The binder covered an exposed strand of the energy transducer TonB from Paludibaculum, along with a neighbouring patch of aromatic, aliphatic and proline side chains bordered by charged residues.

Target sequence: MRIILPLFALLTWGNAASVQQPCKVGGDVSTPIPIVREEPVYTQAARAARINGTVFLTLVVDETGVPAQIKVERWQLKKKRGGKLVSDPMGLDQAAIGAVGQWRFRPARKDGQLVPVRAKVEITFRQ

Starting minibinder, 63 residues: QEKGKYIPGPGSSKKMEEEIEKLDIDDEKFEKKLKEILKKYNSKNSIIYYYRSGKNIAKIRFY

Predicted complex (target, then binder):
Amino acid sequence: MRIILPLFALLTWGNAASVQQPCKVGGDVSTPIPIVREEPVYTQAARAARINGTVFLTLVVDETGVPAQIKVERWQLKKKRGGKLVSDPMGLDQAAIGAVGQWRFRPARKDGQLVPVRAKVEITFRQ
Amino acid sequence: QEKGKYIPGPGSSKKMEEEIEKLDIDDEKFEKKLKEILKKYNSKNSIIYYYRSGKNIAKIRFY
């Protein structure tokens, strides 16, 4: 069907936007500035099980200020203060990804040019 | 929604952190003022944003 060509072009466009290598922050590279920060939502399962702790992520803030390449690296979660580390994040990993994916930044600049930069993110869930 | 506090990276002093906390992250001159403070204290360029909503905490470090 002939009219579907525009939809295919949109998919192709999305792939091209993720190619630029991130710049190292510092010197002539400015930092992104957060402008939209969505709150992570405690999952019902994790809340009921009293799972607390930190989810560690990496991402790239792209040239438009949008988080990309969001990866959960690990978590340090415990059932209660002083308890043993748990291996099942009970959806807190996905909750962290969901919140971070909605964050928006004023992008970084290098000599007037908008550039991507890397970030490490820690989301700590308490109570 | 609550605005996060700006926390500098490892090796920062308490005095430097206090100066950075006074900055308004929405100020158009924010980046210039932040660079001046980091240079003043000869600090690393790692930048940490600290966001708190209820009891959950988000920490962002660019590198």
């Amino acid at each position: 069907m002939r009219i579907i060509l525009p939809l295919f072009a949109l998919l192709t466009w999305g792939n091209a936007a993720s190619v630029q290598q991130p710049c190292k922050v510092g010197g002539d590279v400015s930092t992104p500035i957060p402008i939209v920060r969505e709150e992570p939502v405690y999952t019902q399962a994790a809340r009921a099980a009293r799972i607390n702790g930190t989810v560690f992520l990496t991402l790239v803030v792209d040239e438009t200020g949008v988080p990309a390449q969001i990866k959960v690296e690990r978590w340090q979660l415990k059932k209660k203060r002083g308890g043993k580390l748990v291996s099942d994040p009970m959806g807190l990993d996905q909750a962290a990804i969901g919140a971070v994916g909605q964050w928006r930044f004023r992008p970084a600049r290098k000599d007037g040019q908008l550039v991507p930069v890397r970030a490490k993110v820690e989301i700590t869930f308490r109570q | 929604q609550e605005k996060g506090k700006y926390i500098p990276g490892p090796g920062s002093s308490k005095k430097m952190e206090e100066e950075i906390e006074k900055l308004d992250i929405d100020d158009e001159k924010f980046e210039k003022k932040l660079k001046e403070i980091l240079k003043k204290y000869n600090s690393k360029n790692s930048i940490i944003y600290y966001y708190r909503s209820g009891k959950n905490i988000a920490k962002i470090r660019f590198y």

All structures and outcomes here were computed, and none was measured. In the starting model, the binder's second strand paired with the target through backbone hydrogen bonds, running from binder I57, K59, R61 and Y63 to target T124, E122, K120 and R118, respectively. Between them, binder A58, I60 and F62 faced the nonpolar patch around target W103 and F105. The binder's first strand and second helix covered the target's stretch from T31 to E39. Each mutant was built on the working design, the best so far, and compared with it.

## Mutant 1: R52L

R52L, in the binder's first strand, gave a predicted gain and was kept. Neither arginine nor leucine held a steady contact with the target, although binder Y6 now lay against target P34 and R37. The benefit may have been indirect, since no contact at the edited position explained it.

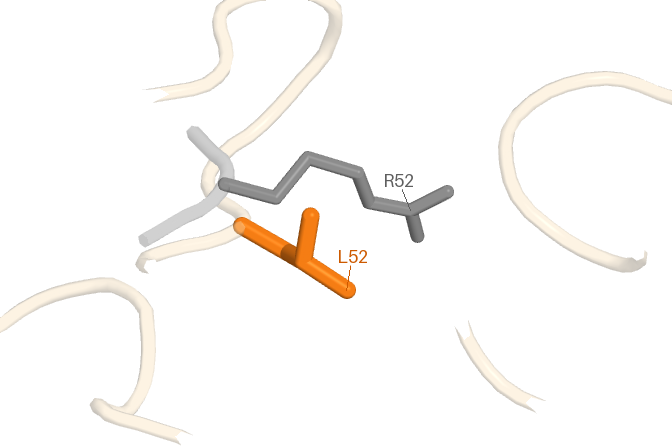
R52L is shown with the old side chain gray and the new one orange; target residues, blue in close-ups, are too distant to be drawn here. These views use one predicted model apiece and draw its polar contacts as dashes; some don't hold up in repeat predictions, and the text doesn't count them.

## Mutant 2: F62G

F62G, in the second strand, caused a large predicted loss. The phenylalanine had nestled among target T31, P32, F105 and A119, and with glycine the binder could not be placed reliably. Removing the ring probably emptied a hydrophobic site, and glycine's flexibility may also have loosened the strand.

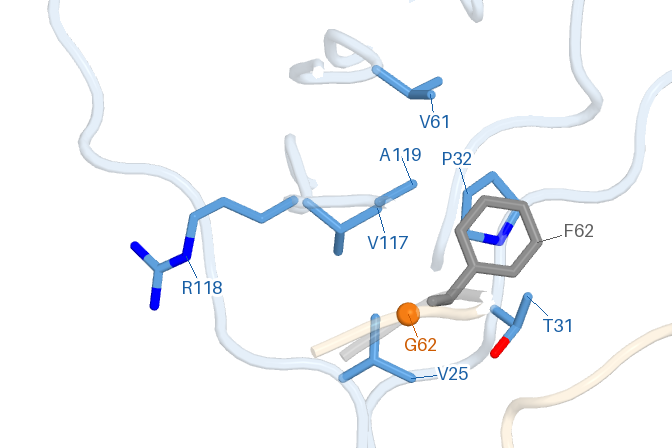
F62G is shown with target residues including V25, T31, P32 and A119.

## Mutant 3: I57F

The second-strand edit I57F left predicted binding essentially unchanged and was not adopted. The backbone hydrogen bond to target T124 survived, and the new ring leaned on that threonine. Other contacts appeared, including binder I47 with target V25, but added contacts did not amount to a better design.

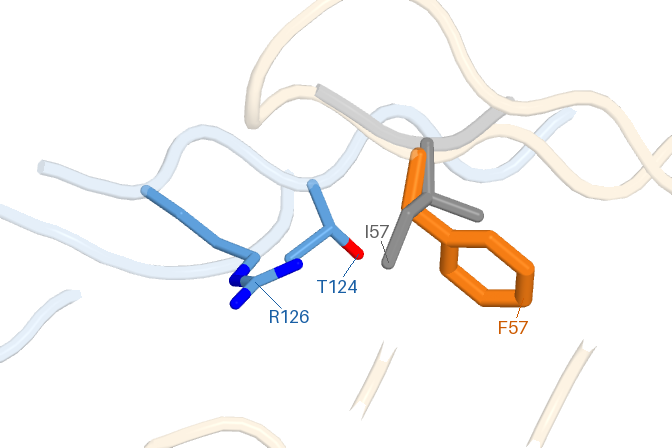
I57F is shown beside target T124 and R126.

## Mutant 4: A58W

A predicted loss followed A58W, one position along the strand. Alanine had rested against target W103, whereas the tryptophan mutant had no dependable placement. So large a ring system probably could not fit while the strands stayed paired.

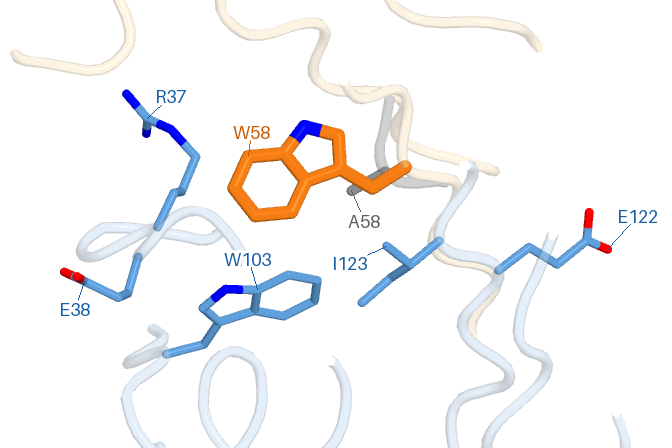
A58W is shown with target R37, E38, W103, E122 and I123.

## Mutant 5: A58I

A58I produced a predicted gain and joined R52L in the working design. Isoleucine retained the contact with target W103 and also reached target P40 and I123. Binder N56 gained a hydrogen bond to the backbone of target P40, while binder Y6 lost its contacts and binder S53 its bond to target E39. The site seemed to have room for more than alanine but less than tryptophan, and isoleucine's branched shape also suits strands.

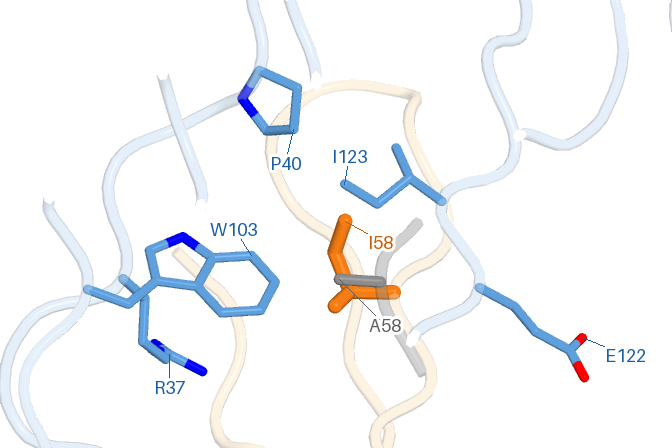
A58I is shown with target R37, P40, W103, E122 and I123.

## Mutant 6: K5F

K5F, in the loop near the binder's N-terminus, led to a predicted loss. Neither side chain engaged the target steadily, but binder I58 slipped away from target P40 and I123. The ring may have shifted the binder's seating without finding a partner of its own.

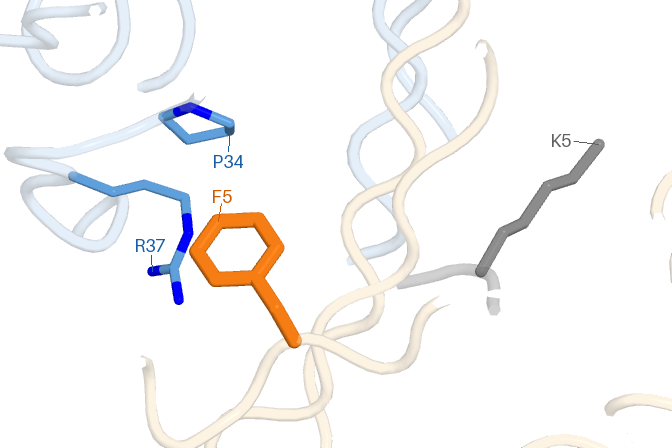
K5F is shown with target P34 and R37, the old binder overlaid on the new pose.

## Mutant 7: R61W

With R61W in the second strand, the prediction was a loss. Arginine had lain against target K120 despite their shared positive charge. Tryptophan removed that apparent repulsion and kept both the packing and the backbone hydrogen bond, so the contacts did not explain the result. Nearby like charges were not sufficient evidence of a flaw.

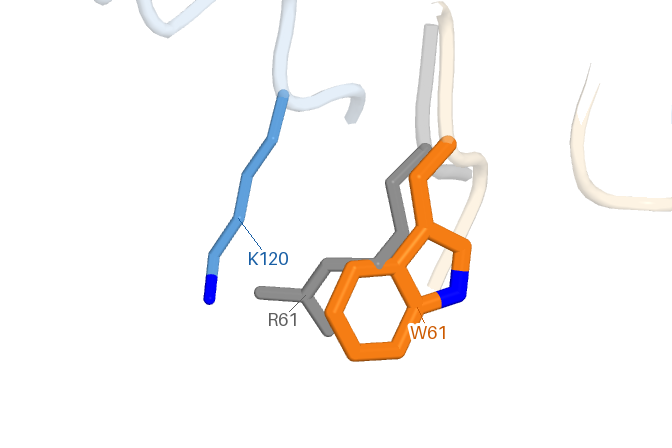
R61W is shown beside target K120.

## Mutant 8: F62I

F62I came out as a predicted loss. In the working design, phenylalanine touched target V25, P32, F105 and A119. Isoleucine kept V25 and P32 but traded F105 and A119 for target T31 and V117. Together with the glycine result, this suggested that the site needed the reach and flat face of a ring as well as hydrophobicity.

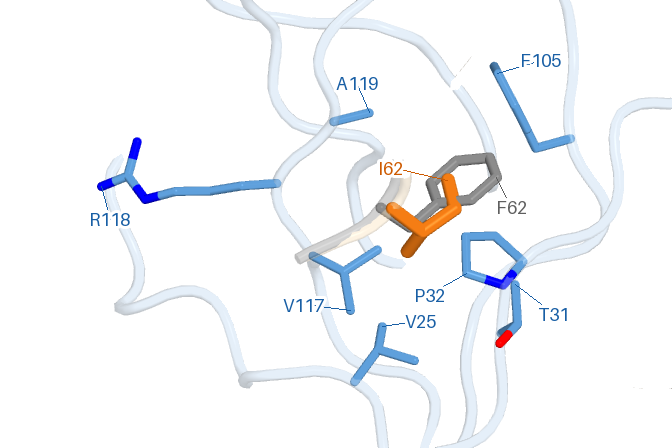
F62I is shown among target residues including V25, P32, F105, V117 and A119.

## Mutant 9: E31L

In the binder's second helix, E31L brought a predicted loss. Glutamate had rested on target I33, while leucine only grazed target R126, and binder I58 lost touch with target P40 and I123. Leucine offers no charge or hydrogen bond to an arginine, so this position may have been better served by a polar residue.

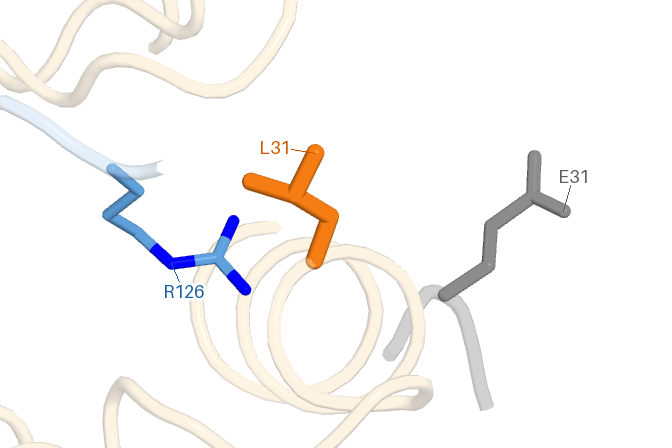
E31L is shown with target R126, the old binder overlaid on the new pose.

## Mutant 10: G54Y

G54Y, in the turn between the binder's strands, resulted in a predicted loss. Glycine had only brushed target E39, and tyrosine did no more at target R126. Nearby, binder K55 parted from target Q127 and binder N56 from target F125. Glycine allows backbone angles that other residues resist, and the turn may have depended on them.

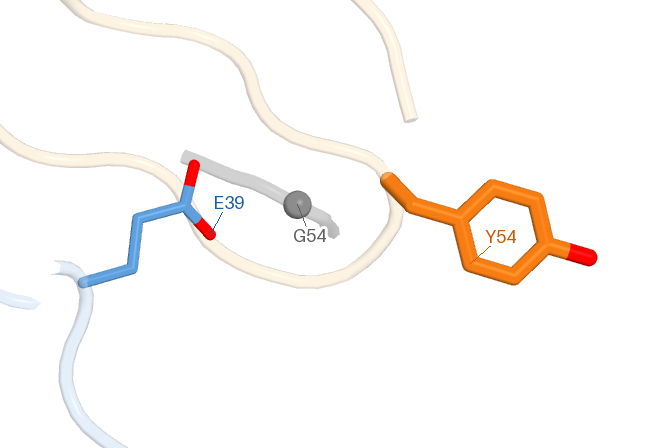
G54Y is shown near target E39.

## Mutant 11: K59F

The predicted loss from K59F, midway along the second strand, was large. The backbone bond to target E122 persisted and the ring lay against that glutamate, while binder I58 lost target P40. Lysine's positive charge plausibly suited an acidic neighbour better, although no salt bridge had been seen and the contacts did not account for the size of the loss.

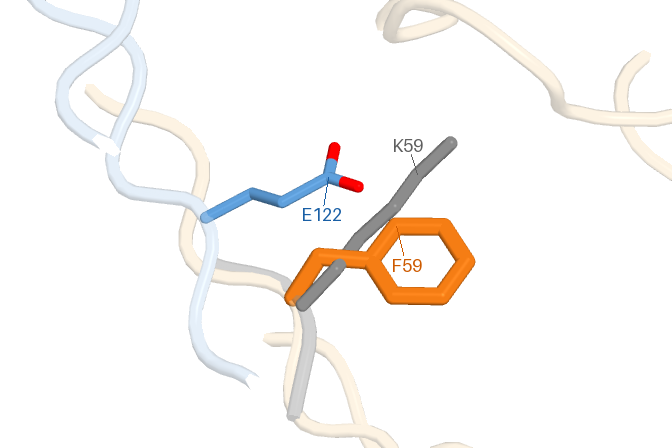
K59F is shown beside target E122.

## Mutant 12: K35R

K35R, in the second helix, gave a predicted loss. Lysine had touched target S30, whereas arginine found no lasting partner. Because the charge was preserved, the bulkier end of arginine may have been responsible.

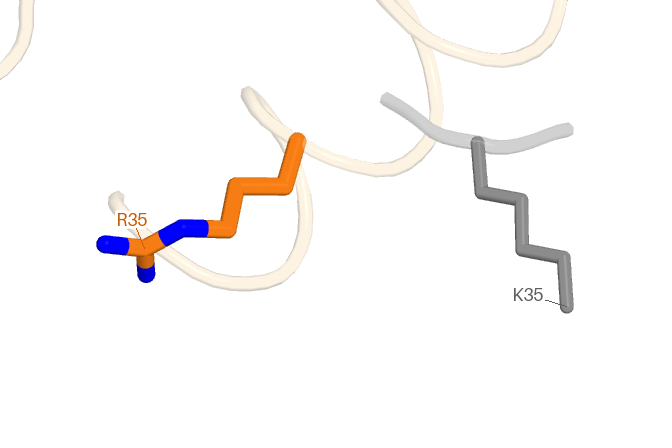
K35R is shown with the old binder overlaid on the new pose and no target residue near enough to draw.

## Mutant 13: L34Y

L34Y, in the same helix, registered a predicted loss. Leucine's contact with target T31 disappeared, and tyrosine made no steady replacement. Binder I58 also lost target I123, and binder F62 lost target V25, suggesting that the larger side chain disturbed how the helix and strand sat together.

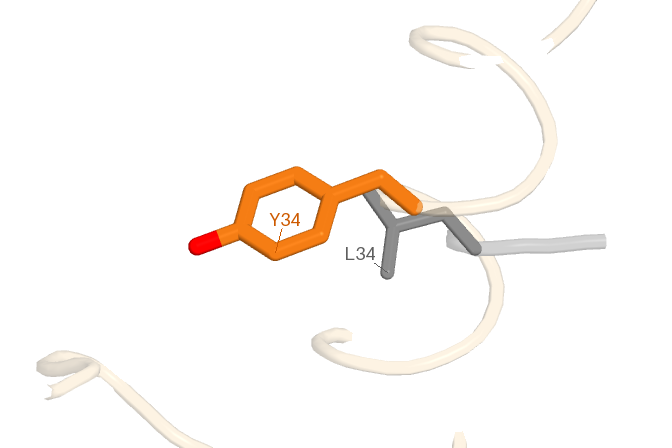
L34Y is shown with the old binder superimposed on the new pose and no target residue within drawing range.

## Mutant 14: E31D+I57F

E31D+I57F, pairing a helix edit with a strand edit, yielded a predicted gain, and both were carried forward. Where glutamate had touched target I33, aspartate formed a salt bridge with target R126. Binder F57 kept the backbone bond to target T124 and lay against it, whereas isoleucine had leaned on target R126. Binder I25 also reached target T124.

The charge pair offered a plausible reason, consistent with the loss for E31L and the neutral result for I57F alone. However, E31D was never tried alone and the earlier I57F mutant lacked A58I, so the credit belonged to the pair.

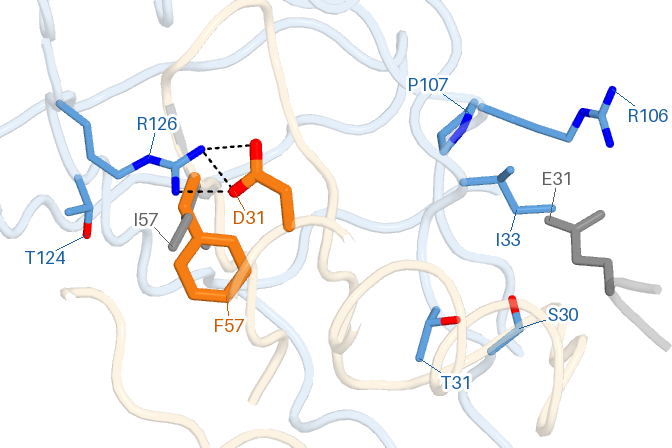
E31D+I57F is shown with target residues including T31, I33, T124 and R126.

## Mutant 15: K5F

K5F, made on the updated working design, was again a predicted loss. The position still had no steady target contact with either residue, and this time binder I60 lost target F105. Losses in both backgrounds hinted that the loop was better off with lysine, though the cause remained unclear.

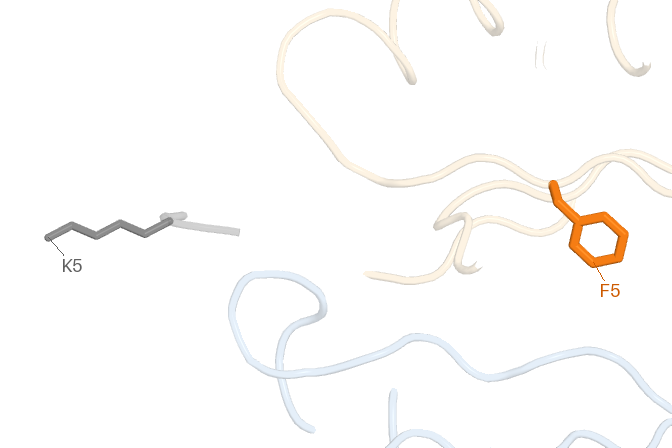
K5F is shown with the old binder laid over the new pose and no target residue close enough to appear.

## Mutant 16: Y49Q

Y49Q, in the first strand, delivered a predicted gain and entered the working design. Tyrosine had been resting on target P34. Glutamine instead hydrogen-bonded to the backbone of target P32, while binder Y51 took over the contact with P34. Some contacts lapsed, including binder I58 with target I123. The slimmer amide probably satisfied an exposed backbone group while leaving the proline covered by its neighbour.

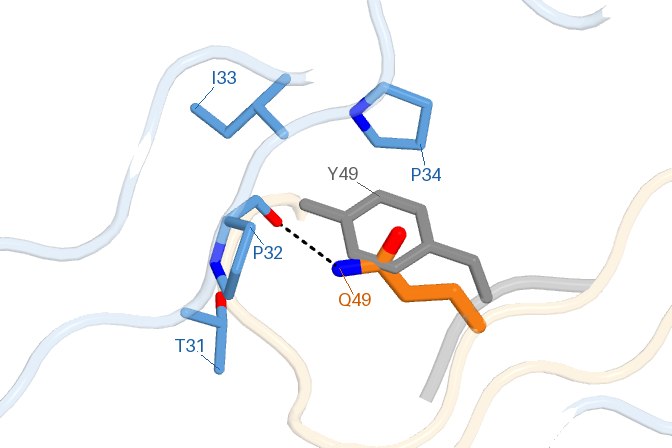
Y49Q is shown with target T31, P32, I33 and P34.

## Mutant 17: L52Y

A large predicted loss came with L52Y in the first strand. Leucine had only skimmed target R37 and R126, and tyrosine skimmed R37. The contacts did not explain the drop, as binder K59 even gained a salt bridge with target E122. Leucine's advantage over both arginine and tyrosine may have reflected its fit within the binder itself.

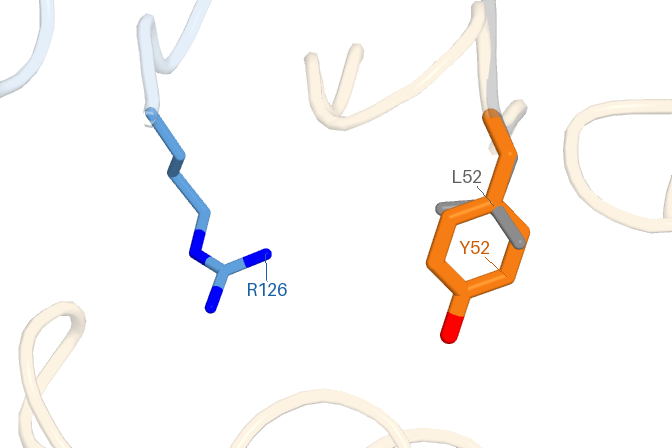
L52Y is shown near target R126.

## Mutant 18: M16G

M16G, in the binder's first helix, produced a predicted loss. Neither residue had a steady contact with the target. Glycine favors helices poorly and has no side chain to pack, so a less stable binder fold was a reasonable inference.

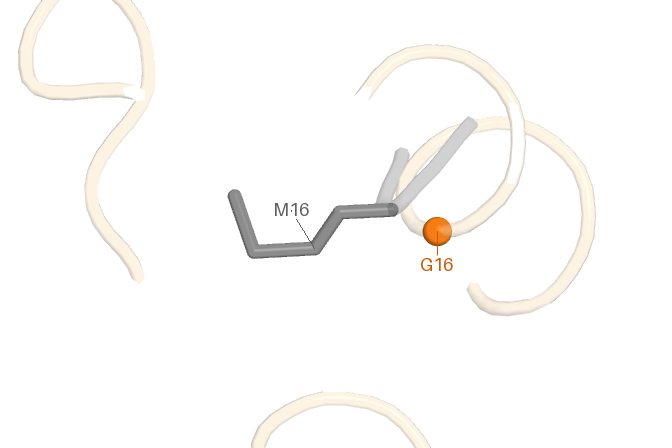
M16G is shown with no target residue close enough to draw.

## What the target favored

The best design was mutant 16, carrying E31D+Y49Q+R52L+I57F+A58I. It showed a large predicted gain over the start, and its interface was modelled with confidence.

Final sequence: QEKGKYIPGPGSSKKMEEEIEKLDIDDEKFDKKLKEILKKYNSKNSIIQYYLSGKNFIKIRFY

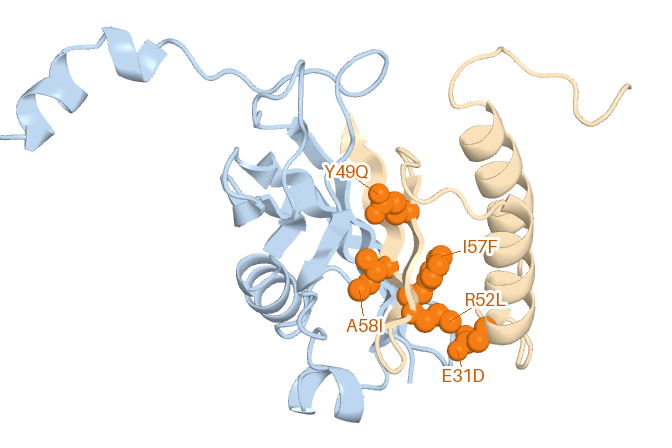
The whole final complex is shown with the target pale blue, the binder pale orange and the side chains that differ from the start as orange spheres.

The predictions favored a binder strand paired with target R118 to T124 through the backbones of binder positions 57, 59, 61 and 63, with well-sized hydrophobic side chains in between. Isoleucine at binder position 58 suited target W103, and phenylalanine at 62 suited the site around target P32, F105 and A119. Binder I60 lay against target W103 and V121 but was never varied.

Around that core, the predictions favored polar and charged binder residues: glutamine at 49 for the backbone of target P32, lysine at 59 beside target E122, arginine at 61, and aspartate at 31 facing target R126, in combination with phenylalanine at 57. They also favored leucine at binder positions 34 and 52, lysine at 35 and glycine in the turn at 54, despite little direct contact in the final model.

The changes they disfavored in the binder were overfilling position 58, removing the ring at 62, placing leucine at 31 or glycine at helical position 16, and introducing the aromatic side chains tried at 5, 34, 52, 54, 59 and 61.